# Side-chain preferences of a nanobody against a molybdopterin synthase subunit

The target was the sulfur carrier subunit of molybdopterin synthase from Alphaproteobacteria. Its modelled binding site lay mainly on strands and loops, where a hydrophobic, phenylalanine-rich patch adjoined polar and charged residues.

Target sequence: MKIIYFSWVRERIGINHEIINLPKDINNIEKLLDFLSHKGSGYKDALSNKKVLKFSVNFEFVDITHKIKNDDEIAIFPPVTGG

Starting nanobody (VHH) sequence: QVQLVQSGGGLVQAGGSLRLSCAASVRLSAIDIMGWYRQAPGKQRELVADIDSDGGTVYADSGKGRFTISRDNAKNTVYLQMNRLKPEDTAVYYCHAIIFDGTLRRAWGQGTQVTVSS

All structures and binding effects were computed, not measured, and may be mistaken. Numbering ran sequentially along each chain, without an antibody scheme.

Initially, the binder's CDR3 loop covered target F6, F59 and F77, CDR1 met target I4, F6 and H17, and CDR2 lay along target N16, H17 and I19. Each variant was compared with the parent sequence, meaning the best design at that point.

## 1. D32E+I51V

Against the parent sequence, the D32E+I51V variant lost on predicted affinity. Binder D32 in CDR1 had rested on target F6, while I51 in CDR2 only grazed target H17. Both swaps were conservative, but the variant could not be placed reliably, leaving the cause unclear.

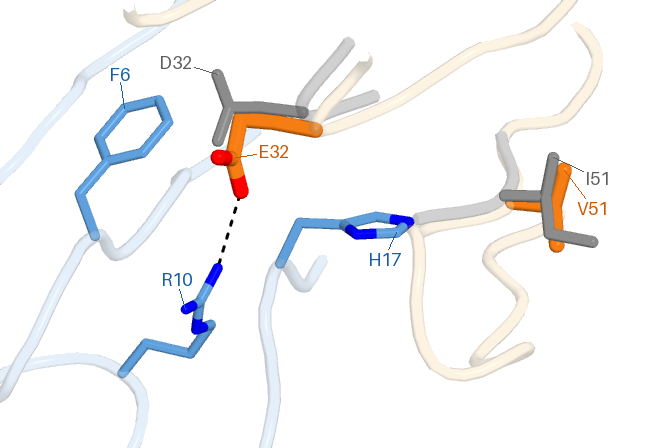
D32E+I51V near target F6, R10 and H17, with old side chains gray, new ones orange and target residues blue. In every panel, a dashed line is a polar contact in that particular model; the text goes by what most predictions agree on, which may be fewer bonds.

## 2. I33F+T103E+L104P

When modelled, I33F+T103E+L104P appeared to enhance binding. In CDR1, F33 kept the contacts with target I4 and H17 and added F6 and N16. In CDR3, E103 settled against target F61, which threonine had only brushed, and P104 reached target F77 as well as F6 and F59. Fuller coverage of the aromatic patch plausibly helped, although no swap was isolated. All three were carried forward.

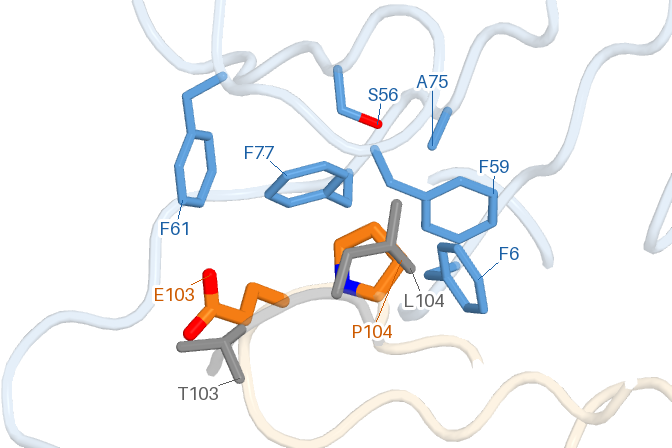
L104P+T103E beside target F6, F59, F61 and F77.

## 3. D32N+D52S+I98T

Introduced into this binder, D32N+D52S+I98T was a predicted setback. Neutral N32 lost the salt bridge to target R10, and the shorter S52 in CDR2 held target N16 but released H17. T98 in CDR3 still touched target F59. The missing polar interactions may have explained the decline.

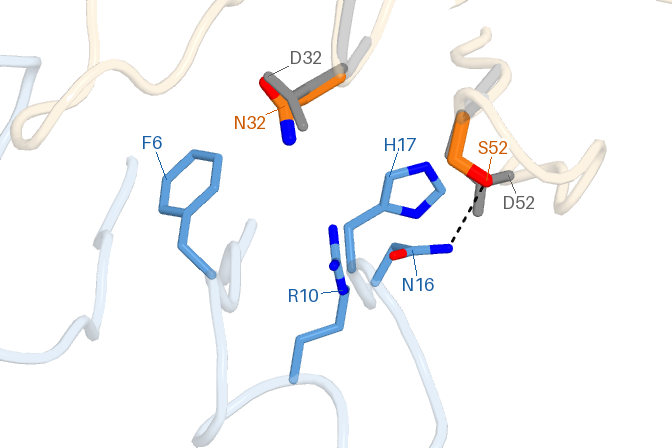
D52S+D32N with target F6, R10, N16 and H17.

## 4. I51H+E103L

Carrying I51H+E103L, the binder was expected to attach less firmly. H51 remained at the margin of target H17, and L103 lay against target F61 as glutamate had. The backbone hydrogen bond from binder G56 to target H17 disappeared, however, suggesting a disturbance of CDR2.

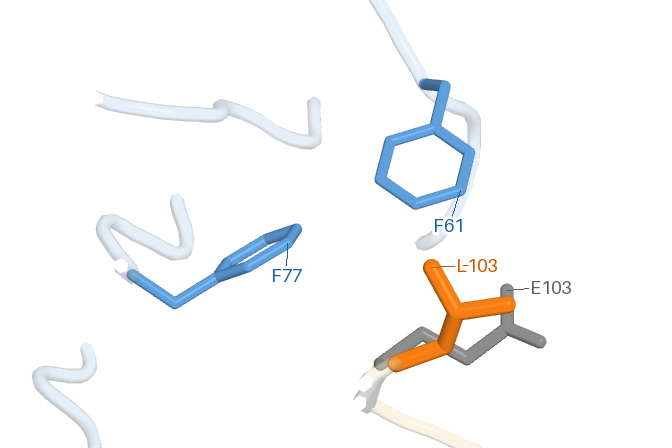
E103L next to target F61 and F77.

## 5. V58W+F100N

There was reason to expect that V58W+F100N made binding much weaker. Binder V58 in CDR2 had contacted target H17 and I19, and F100 in CDR3 had met target F6 and F77. No dependable complex emerged, so crowding by tryptophan and loss of aromatic packing remained conjectures.

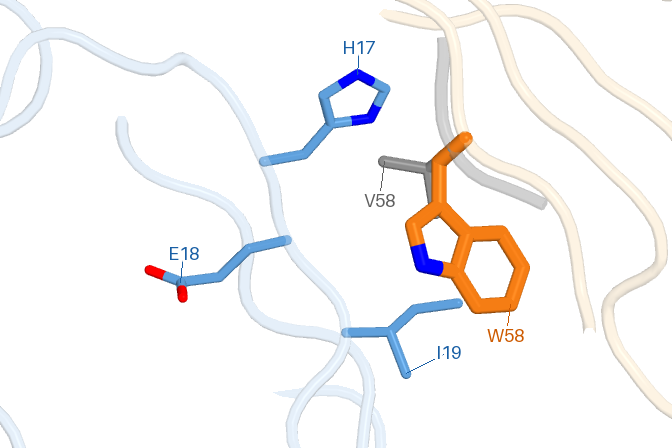
V58W superimposed on the earlier design's pose, with target H17, E18 and I19.

## 6. V58N+F100R+G102Y

The V58N+F100R+G102Y variant's predicted engagement with the target faded sharply. Two hydrophobic contact residues became polar or charged, and a bulky ring was added at binder G102, which had skimmed target F77 and V80. Any of these could have disrupted packing, but the variant's placement was uncertain.

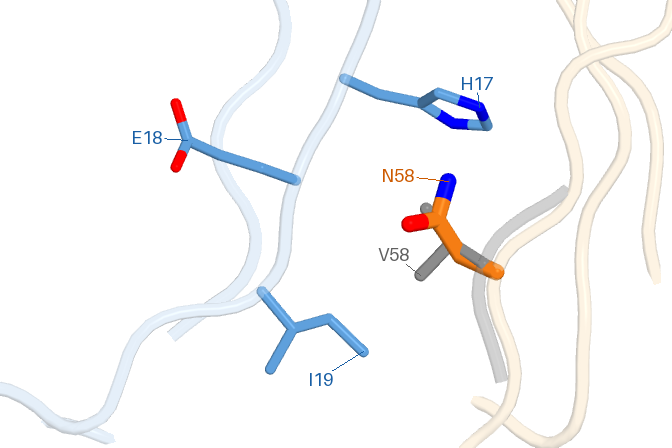
V58N overlaid on the earlier design's pose, near target H17, E18 and I19.

## 7. D52Y+R105P

The D52Y+R105P variant lost heavily to the parent sequence on computed affinity. Binder D52 had hydrogen-bonded to target N16 and H17, whereas R105 in CDR3 scarcely reached target F59. Tyrosine may have been too large, or proline may have distorted the loop; there was no trustworthy pose to decide.

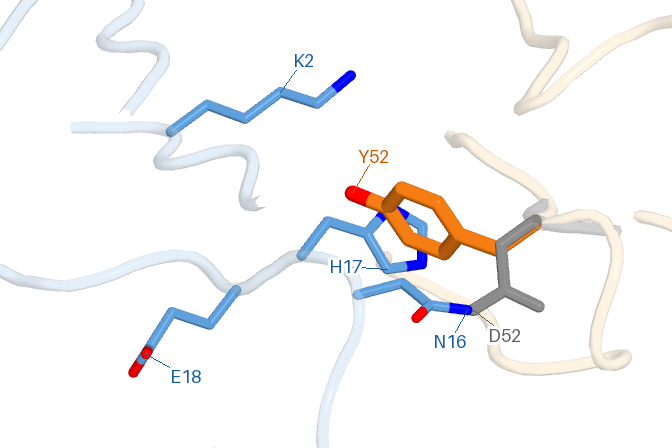
D52Y laid onto the earlier design's pose, with target K2, N16, H17 and E18.

## 8. I98L+F100W

In the model, I98L+F100W appeared to impair binding severely. Binder I98 had leaned on target F59, and F100 on target F6 and F77. The variant preserved hydrophobicity yet found no convincing binding arrangement, suggesting that side-chain shape also mattered here.

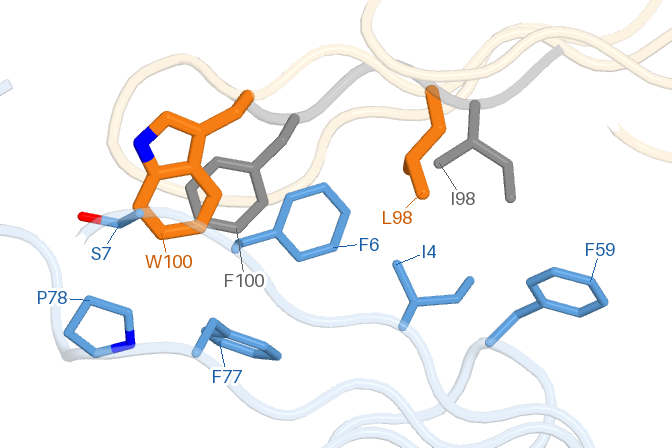
F100W+I98L among target I4, F6, F59 and F77.

## 9. T57A+V58I

Introducing T57A+V58I was a large predicted improvement. A57 in CDR2, like threonine, hardly met target H17, while I58 extended its contacts from target H17 and I19 to E18. Framework Y37 regained a hydrogen bond to target K2, and binder D52 lost its bond to target H17. Isoleucine's extra carbon may have filled space along the strand without tryptophan's bulk, though it was not tested alone. Both swaps entered the parent sequence.

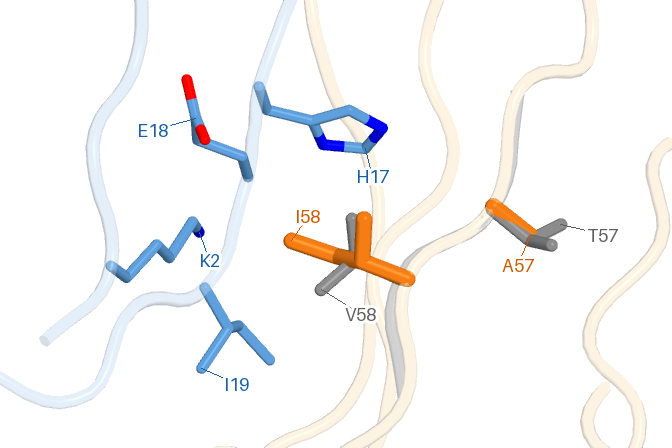
V58I+T57A alongside target K2, H17, E18 and I19.

## 10. A30D+D50E+I98V

With A30D+D50E+I98V, the binder was predicted to attach about as firmly as before. Position 30 in CDR1 made no lasting contact either way. E50 in CDR2 kept the salt bridge to target K2 and added a hydrogen bond to target H17, while the smaller V98 retained target F59 but lost I4. Gains and losses perhaps cancelled, and the parent sequence stood.

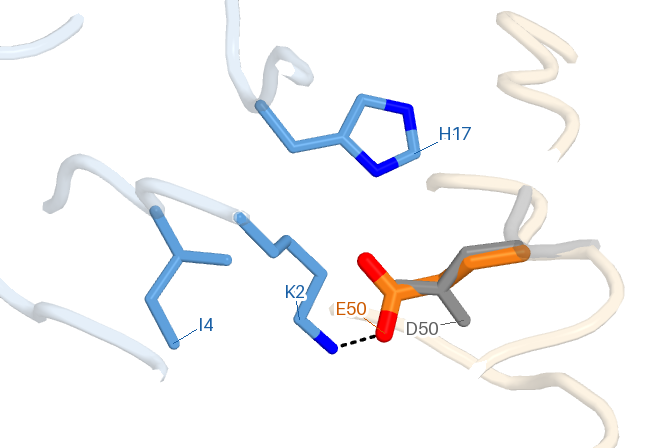
D50E facing target K2, I4 and H17.

## 11. D52G+S53T+R106G

D52G+S53T+R106G was expected to make binding far weaker. The glycines removed the side chains behind binder D52's hydrogen bond to target N16 and R106's salt bridge from CDR3 to target E73. Binder S53 had lacked a stable partner. Losing those polar anchors was a plausible cause, though the complex could not be modelled with confidence.

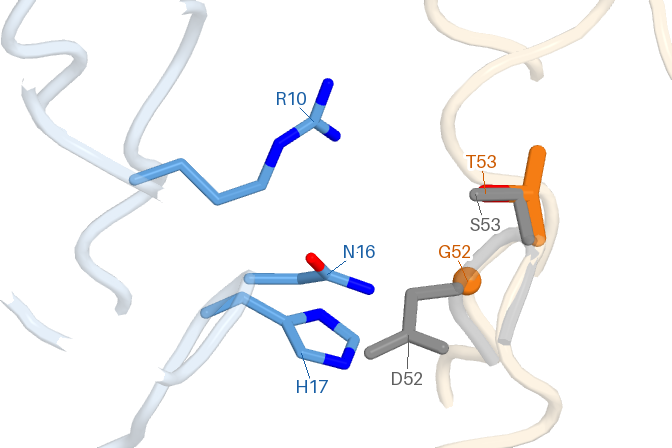
D52G+S53T near target R10, N16 and H17.

## 12. D54T+I99T

The D54T+I99T variant's engagement with the target likely intensified, according to the prediction. T54 in CDR2 gave up aspartate's hydrogen bond to target N16, and position 99 in CDR3 had no persistent contact before or after. The contacts did not explain the gain. Both swaps were kept.

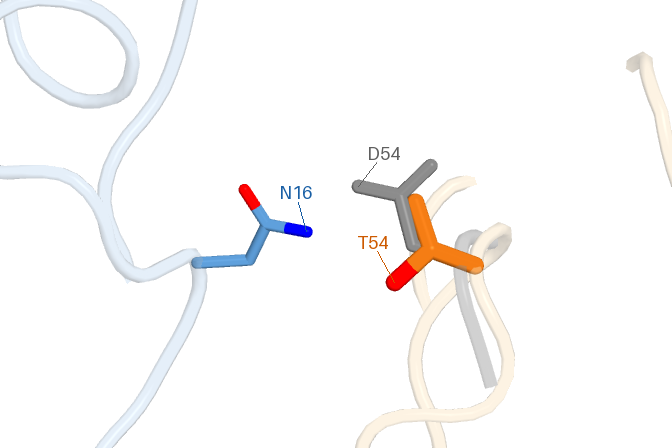
D54T beside target N16.

## 13. D50E+D52G+R106F

Against the updated parent sequence, D50E+D52G+R106F fell far behind on predicted affinity. E50 again hydrogen-bonded to target H17, but G52 lost the bond to target N16. F106 preserved packing with target F59 while forfeiting the salt bridge to target E73. Since D50E had appeared in a neutral variant, the other swaps were the likelier causes.

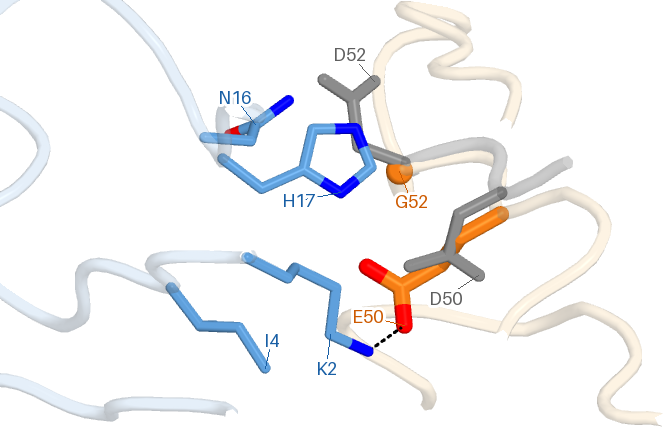
D50E+D52G with target K2, I4, N16 and H17.

## 14. F33I+D52E+A57T

Modelling indicated that F33I+D52E+A57T greatly impaired binding. Restored I33 touched only target H17, abandoning I4, F6 and N16. The longer E52 hydrogen-bonded to target H17 instead of N16, and T57 made no consistent contact. Poorer packing and altered hydrogen bonding may both have contributed.

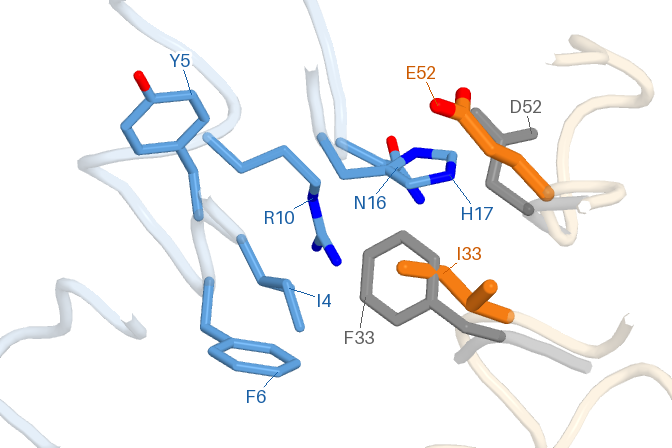
F33I+D52E amid target I4, F6, N16 and H17.

## 15. I98L+F100W+P104I

In this binder, I98L+F100W+P104I was a major predicted setback. W100 met the same target rings as phenylalanine, but L98 lost target I4, and I104 lost target F59 and F77. Binder R106's salt bridge to target E73 also vanished, consistent with a poorer fit across CDR3.

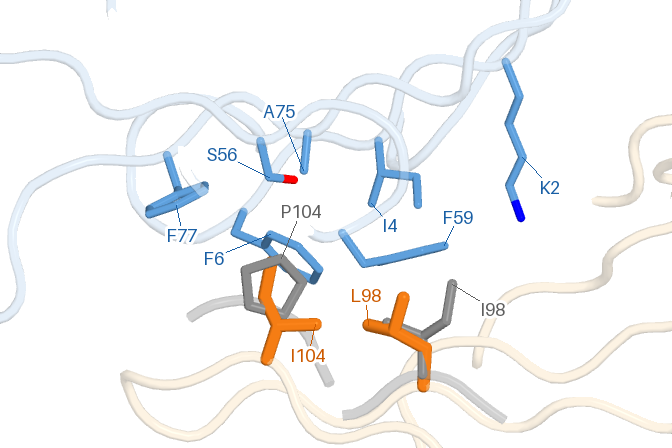
P104I+I98L by target I4, F6, F59 and F77.

## 16. A30D+T54D+P104L

Bearing A30D+T54D+P104L, the binder was expected to hold the target less firmly. D30 had no regular partner, and D54 recovered its hydrogen bond to target N16. However, L104 lost target F77, and neighbouring E103 parted from target F61. Reduced packing may have mattered, although reverting position 54 could also have contributed.

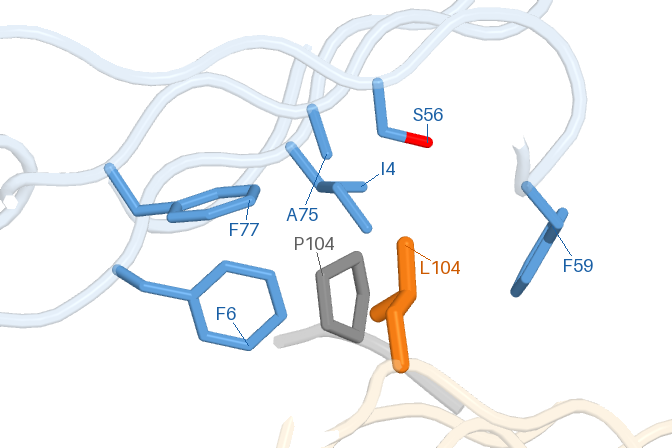
P104L with target F6, F59, A75 and F77.

## 17. A57Y+R105V

There were grounds to expect weaker binding from A57Y+R105V. Old and new side chains alike made only glancing contact, binder position 57 with target H17 and position 105 with target F59. Binder D52 stopped packing against target H17, which offered at most an indirect explanation.

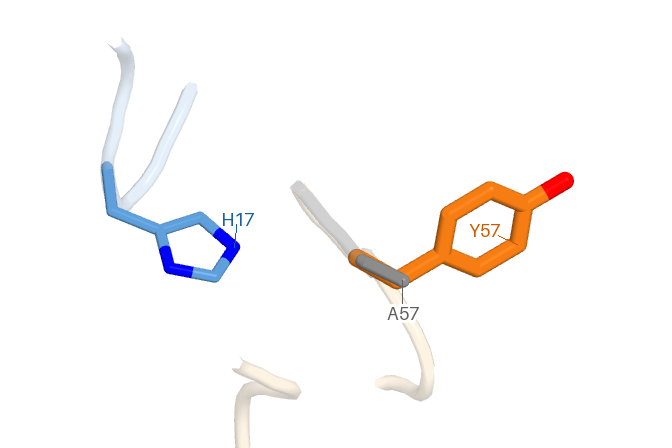
A57Y next to target H17.

## 18. D52Y+I98F

Computed engagement with the target fell steeply for D52Y+I98F. Binder D52 had hydrogen-bonded to target N16, and I98 had nestled among target I4, F6 and F59. Aromatic rings may have overfilled these spaces, although no reliable structure was obtained to show it.

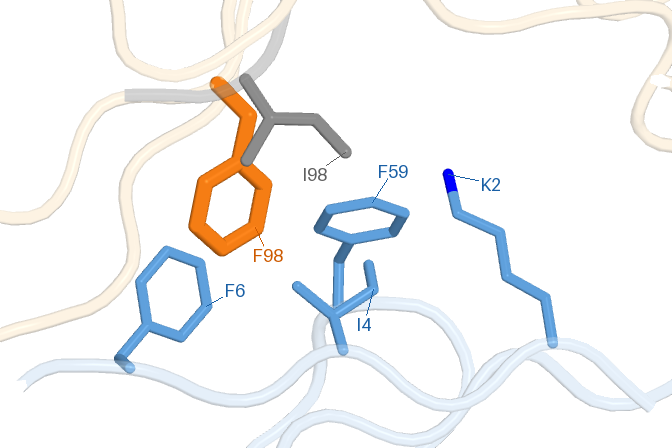
I98F near target K2, I4, F6 and F59.

## 19. P104L+R105K

The P104L+R105K variant trailed the parent sequence on predicted affinity. K105 preserved both the charge and the faint contact with target F59. L104 again lost target F77, and binder E103 again left target F61. This recurrence suggested that proline's rigid ring shaped CDR3 to fit the aromatic patch.

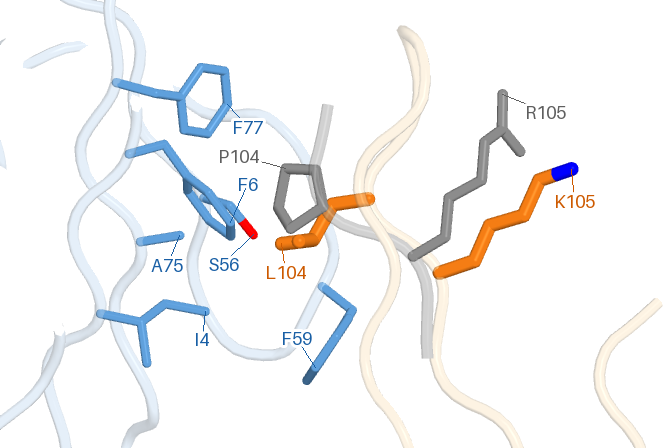
P104L+R105K beside target I4, F6, F59 and F77.

## The resulting design and the target's preferences

The best design overall carried I33F+D54T+T57A+V58I+I99T+T103E+L104P and was predicted to bind far better than the starting nanobody.

Final sequence: QVQLVQSGGGLVQAGGSLRLSCAASVRLSAIDFMGWYRQAPGKQRELVADIDSTGGAIYADSGKGRFTISRDNAKNTVYLQMNRLKPEDTAVYYCHAITFDGEPRRAWGQGTQVTVSS

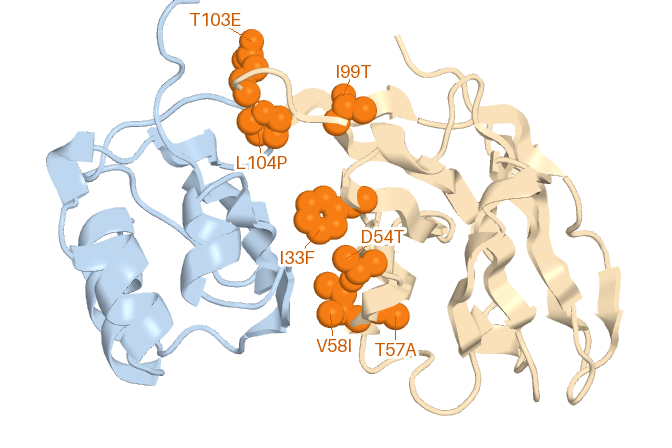
The whole final complex, with the target pale blue, the binder pale orange and side chains that differ from the start as orange spheres.

Because swaps were always combined, preferences at single positions remained inferences. The predictions favored closely fitted hydrophobic side chains over target I4, F6, F59 and F77: phenylalanine at binder positions 33 and 100, a branched residue such as isoleucine at 98, and proline at 104, with E103 resting on target F61. Along target H17 to I19, they favored isoleucine at binder position 58 beside a small residue at 57. Binder T54 and T99 accompanied a gain without an evident structural reason.

Around this core, the favored design kept salt bridges from binder D32, D50 and R106 to target R10, K2 and E73, respectively. It also kept hydrogen bonds from binder Y37 to target K2 and E73, and from binder D52 to target N16. Every variant replacing binder D52, F100 or R106 fared worse, as did every one removing P104. The predictions thus argued against stripping polar anchors or putting bulky rings at binder positions 52, 58 and 98, and favored closer packing that left those anchors in place.